Side-chain changes in a minibinder against a molybdenum cofactor guanylyltransferase

The target was a probable molybdenum cofactor guanylyltransferase from Deinococci, and the binder was a helical protein of 65 residues. All structures and binding outcomes here came from computation, and none from an experiment.

Target sequence: MGYSGAVLAGGASKRFGEDKALFPYRGKPLLQWVLESLQGAEERFVVANRPYEGFGVPVYPDLLPGADSLSGLHSALSHARHPWVAVAACDLPFLSRDYWDFLYEKALASPYPVVVAYSGEGHLEPLAALYHKNCLPQVEGQIRAGDFLLRRIPETLGATYVPFAEVSARFGERVFLNANRKEELP

Starting binder: MSRREALEKLDFMAEREELMTPAEEAEHQRLTDLFFAGKMTKQDEKALEKLSKKIERLKAEKDAQ

The target site included loop residues H82, P83 and S110 to P113, strand residues W84 and H132, and helical residues E105, L108 and N134.

On the binder's first helix, R3 lay against target P111, R4 and L7 against L108, E8 against M1, and A14 against P83. Binder D11 hydrogen-bonded to W84 and H132, E15 hydrogen-bonded to H82, and both touched P83. On the second helix, Q29 hydrogen-bonded to target N134, T32 rested on it, and F36 sat among P111, Y112, P113, H132 and N134. Each mutant was made from the best design so far and compared with it.

Changing F to Y at position 36 gave a far poorer predicted binder. The phenylalanine had nestled against the target's P111 to P113 loop, whereas the mutant could not be placed reliably. Tyrosine adds only a hydroxyl, so this spot may have lacked the room or the partner for a polar ring tip.

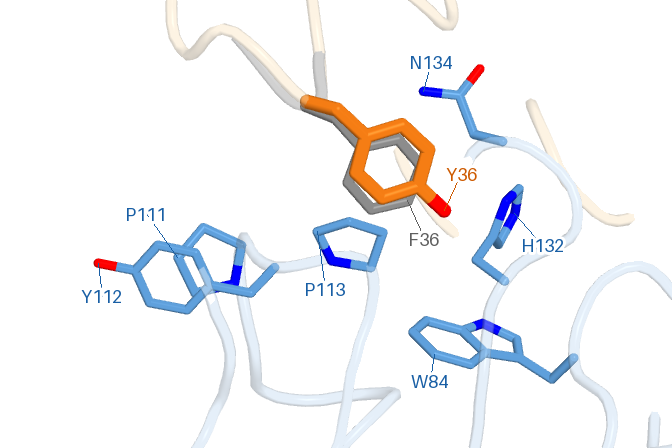
Binder F36Y laid onto the earlier pose near target W84, P111, Y112, P113, H132 and N134, with the old side chain gray, the new one orange and target residues blue. Only one of the repeated predictions is pictured each time, with dashes for its possible hydrogen bonds; the text counts only contacts that most of the models share.

R to W at position 3, R to Q at position 4 and D to V at position 11 together ranked far lower. The arginines had covered target P111 and L108, and no trustworthy complex emerged without them and the aspartate. Valine cannot make D11's side-chain hydrogen bonds to W84 and H132, a plausible cause, though the three changes were not separated.

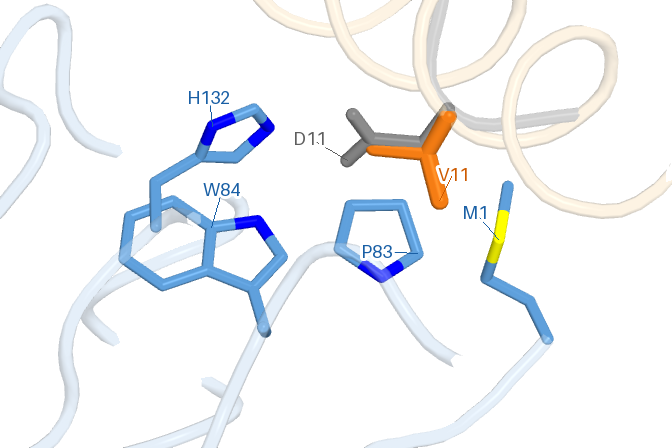
Binder D11V laid onto the earlier pose near target M1, P83, W84 and H132.

R to K at position 3, D to Y at position 11 and D to Y at position 33 were expected to hurt. The binder's placement became uncertain. Lysine kept the charge beside target P111, and D33 had only grazed N134, so suspicion fell on the bulky ring replacing D11's small hydrogen-bonding group, without proof.

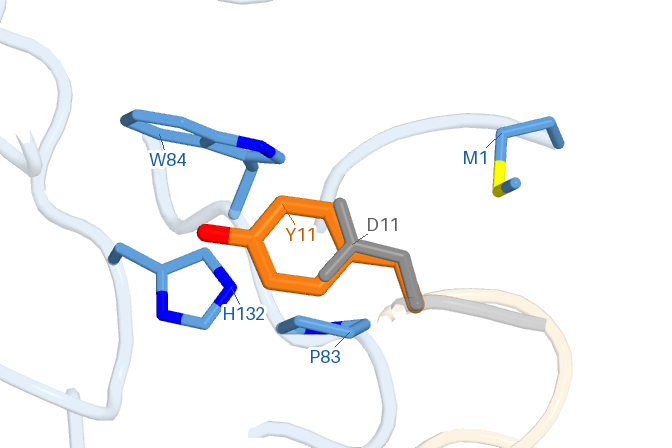
Binder D11Y laid onto the earlier pose near target M1, P83, W84 and H132.

A mutant with R to H at position 3, R to Y at position 4 and D to E at position 11 ranked much lower. It had no dependable pose. Glutamate kept the charge, but its extra carbon may have carried it past target W84 and H132. The rings replacing the flexible arginines over P111 and L108 could equally have been responsible.

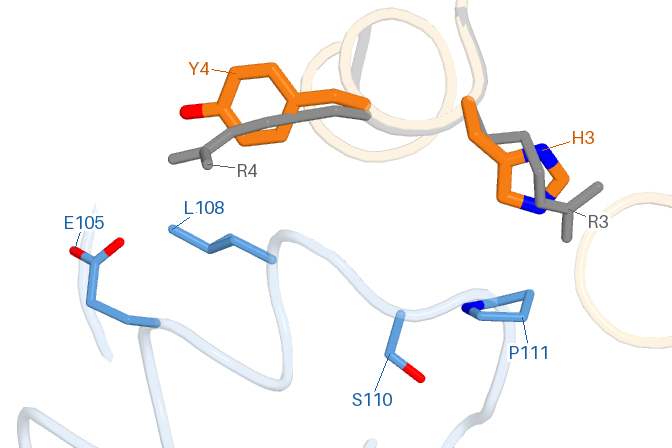
Binder R3H and R4Y laid onto the earlier pose near target E105, L108, S110 and P111.

Changing F to Y at position 35 gave a better predicted binder. The phenylalanine had only brushed target S110, while the tyrosine hydrogen-bonded to the S110 backbone and lay against P111. The same added hydroxyl that fared badly at position 36 apparently found a partner here. This became the best design so far.

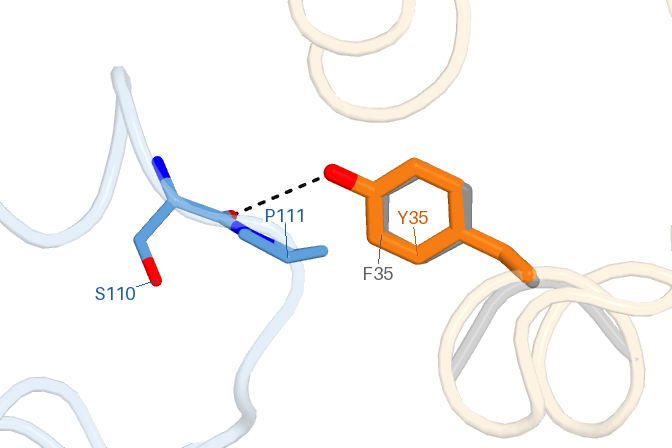
Binder F35Y beside target S110 and P111.

E to M at position 8 left the ranking about level. The glutamate had only just reached target M1, the methionine made no lasting contact, and binder A14 lost its touch on P83. These peripheral contacts seemed to matter little, and the change was not kept.

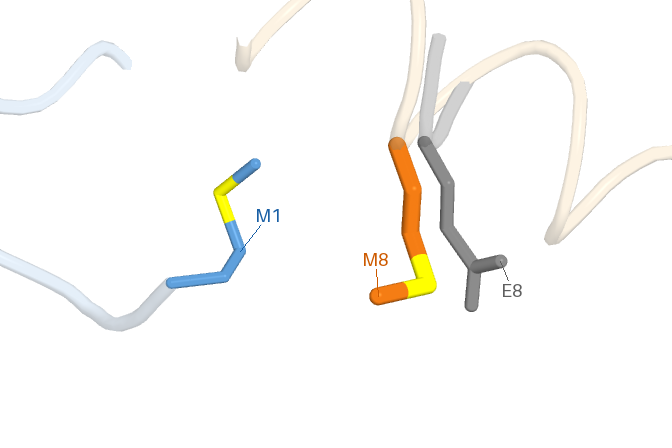
Binder E8M near target M1.

E to D at position 15, Q to I at position 29 and F to D at position 36 made a poorer predicted binder. It sat in a different pose, without the old contacts to target H82, N134 and the P111 loop. Binder D15 now hydrogen-bonded to the backbone of target K14, and I29 had no steady partner. Binder D36 formed a salt bridge with target R15 and met R181 through packing and a backbone hydrogen bond. The new polar contacts apparently did not repay the loss of the old ones.

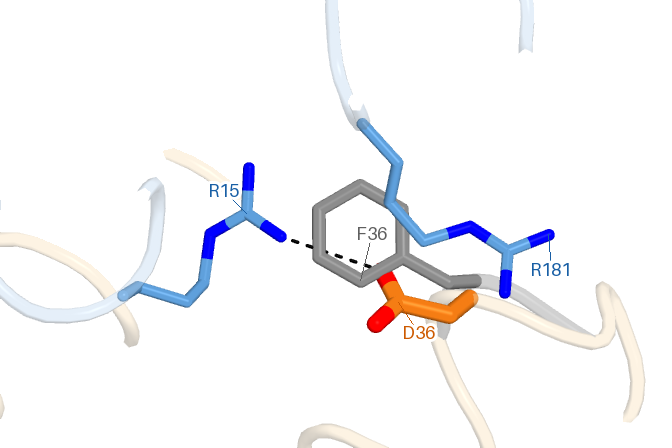
Binder F36D near target R15 and R181, with the old binder laid onto the new pose.

R to N at position 16, H to Q at position 28 and L to A at position 34 ranked higher together. Position 16 lay in a binder loop and the others in the second helix, and none held onto the target before or after. Binder A14 lost its contact with target P83. The contacts did not explain the gain, and all three changes were carried forward.

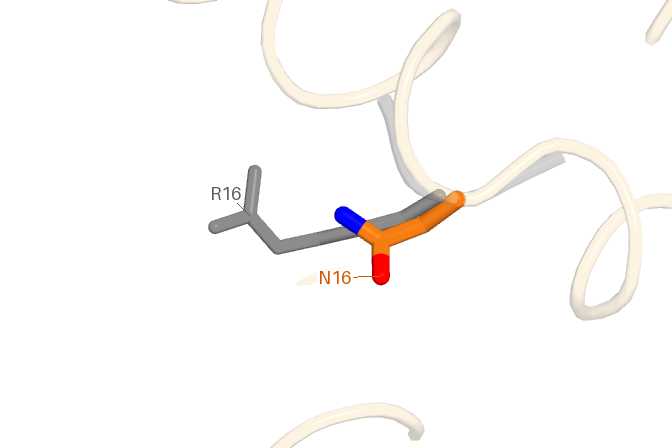
Binder R16N, with no target residue close enough to draw.

R to E at position 4, L to R at position 7 and E to Q at position 15 were expected to hurt greatly. In the best design so far, R4 formed a salt bridge with target E105, L7 lay on W84 and L108, and E15 hydrogen-bonded to H82. The mutant had no convincing placement. Putting an acid opposite E105 and a charge on a hydrophobic patch were both plausible causes, as was removing the charge beside H82.

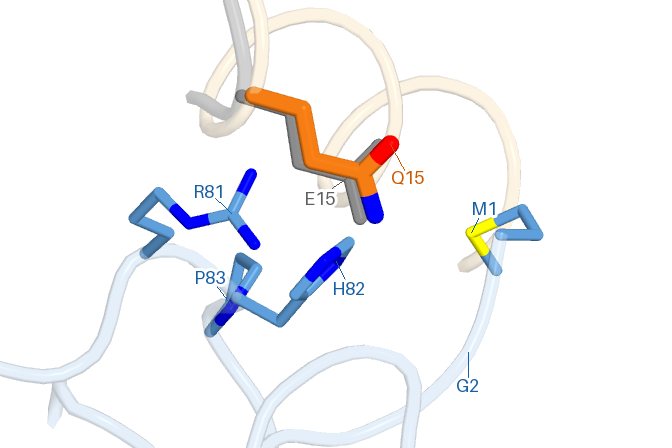
Binder E15Q laid onto the earlier pose near target M1, G2, R81, H82 and P83.

E to M at position 8, P to E at position 22 and A to T at position 47 yielded a better predicted binder. Position 8 touched target M1 with either side chain, while positions 22 and 47, in the second and third helices, stayed off the target. Binder F36 lost a contact with target W84. The methionine alone had been neutral in an earlier design, and no new contact accounted for this gain. All three changes were kept.

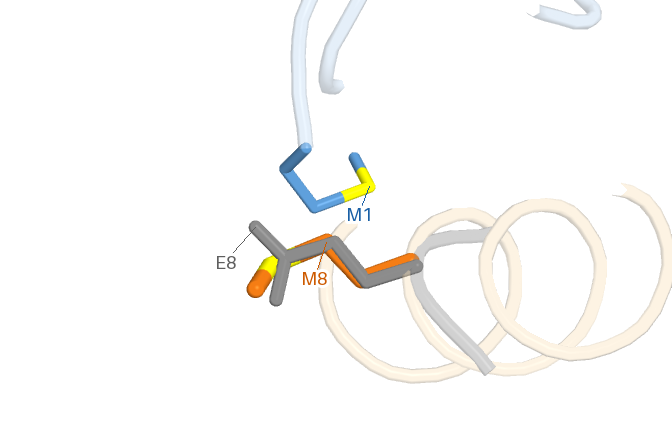
Binder E8M next to target M1.

Changing E to A at position 25 ranked higher. Neither side chain on this part of the second helix engaged the target, and binder L7 lost its contact with target L108. Alanine favors helices and might have steadied the binder, but the contacts offered no explanation. This became the best design so far.

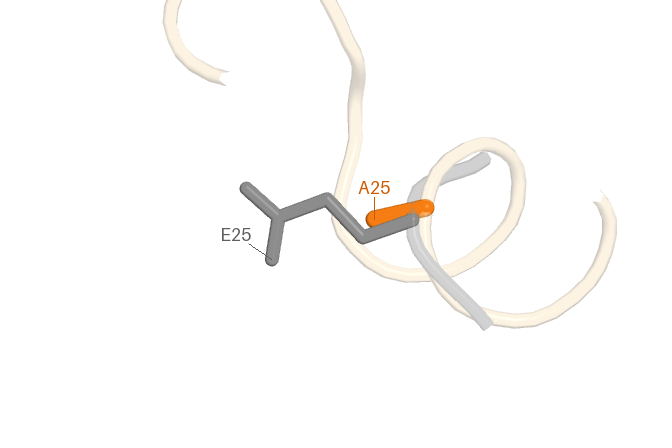
Binder E25A, with no target residue near enough to show.

M to L at position 40 made little predicted difference. Both hydrophobic side chains sat in a binder loop without a stable target contact. Binder Y35 regained a contact with target P111, which had lapsed along the way, but this brought no clear benefit and M40 stayed.

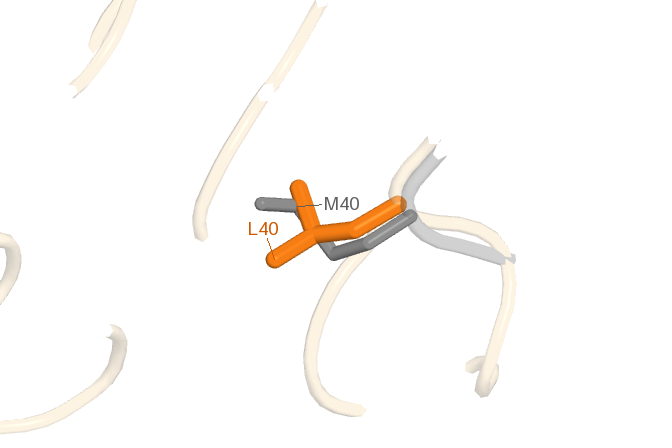
Binder M40L, with no target residue within drawing range.

D to E at position 11, E to K at position 15 and D to E at position 33 produced a much poorer predicted binder. The original acids had hydrogen-bonded to target W84 and H132, to H82, and to N134, respectively. With two lengthened and one reversed in charge, the pose was unresolved. Both reach and charge may have mattered.

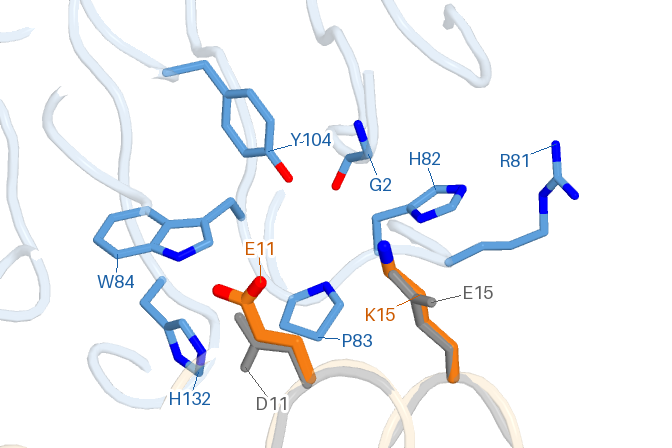
Binder E15K and D11E laid onto the earlier pose near target R81, H82, P83, W84 and H132.

With E to D at position 18, the ranking hardly moved. Shortening this loop acid neither made nor broke a steady target contact, and the change was left behind.

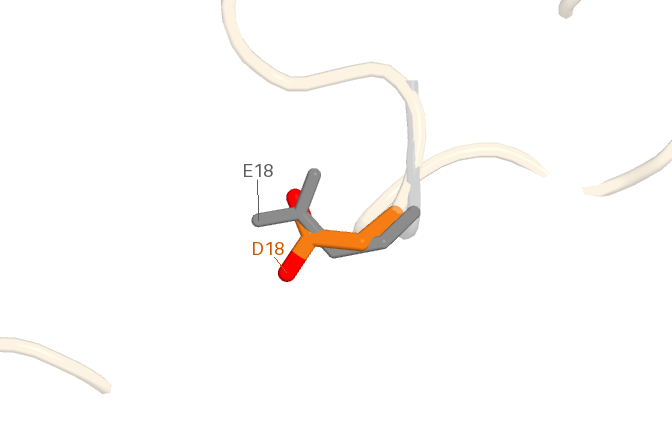
Binder E18D, with no target residue close enough to draw.

A to E at position 23 was expected neither to help nor to hurt. This second-helix position had no lasting target partner with either residue. Binder Y35 again picked up target P111 without a clear gain, and A23 was retained.

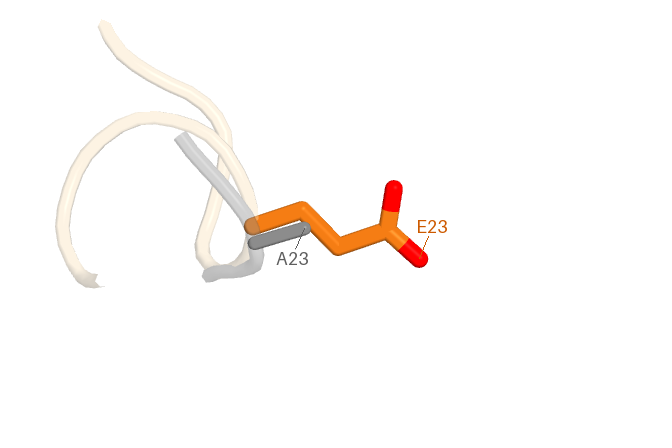
Binder A23E, with no target residue near enough to show.

R to F at position 3, A to L at position 14 and F to W at position 36 ranked far lower. R3 had rested on target P111, A14 had skimmed P83, and F36 had fitted between the P111 loop, H132 and N134. No reliable pose remained. The larger side chains at 14 and 36 may have crowded the interface, though no single change could be blamed.

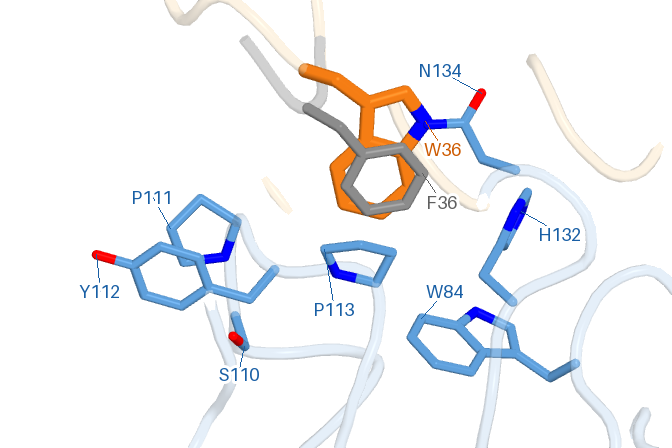
Binder F36W near target W84, S110, P111, Y112, P113, H132 and N134.

D to L at position 11, E to Y at position 15 and F to W at position 36 were expected to hurt badly. The complex could not be modelled with confidence. The mutant gave up the acids that bonded to target W84, H132 and H82 and enlarged the ring beside P113, and any of these could have disrupted the fit.

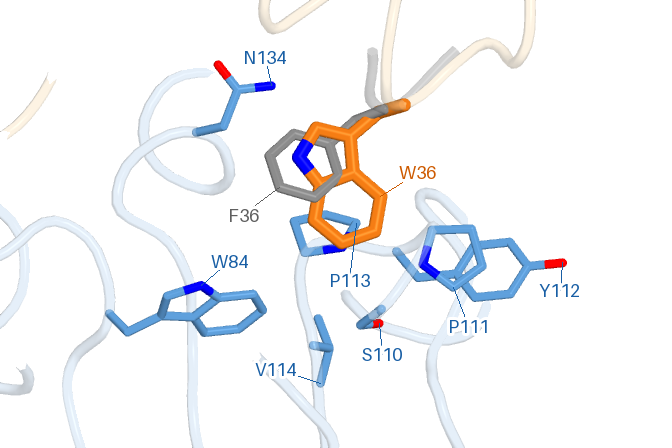
Binder F36W laid onto the earlier pose near target W84, P111, Y112, P113 and N134.

The best design overall was the one completed by E to A at position 25. It also carried M8, N16, E22, Q28, A34, Y35 and T47, ranked far higher than the start, and had a confidently predicted interface.

Final binder: MSRREALMKLDFMAENEELMTEAEAAEQQRLTDAYFAGKMTKQDEKTLEKLSKKIERLKAEKDAQ

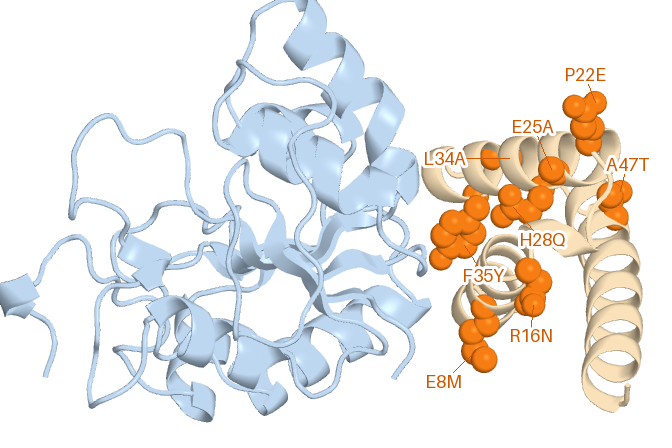
The final complex, with the target pale blue, the binder pale orange and side chains that differ from the start as orange spheres.

For this target, the predictions favored phenylalanine at binder position 36, against target P111 to P113, H132 and N134, and tyrosine at 35, bonding to the S110 backbone. They also favored aspartate at 11 for target W84 and H132 and glutamate at 15 for H82. The first helix further supplied R3 on target P111, R4 on L108 and paired with E105, and hydrophobic L7 on W84. On the second helix, polar Q29, T32 and D33 gathered around target N134. Support for most of these choices came from contacts and grouped changes, since only 35 and 36 among them were changed alone.

The predictions argued against adding a hydroxyl at 36, and every mutant that replaced R3, R4, D11, E15 or F36 ranked lower, even when the replacement was chemically similar. Positions off the interface were more tolerant and supplied several predicted gains, for reasons the contacts did not reveal.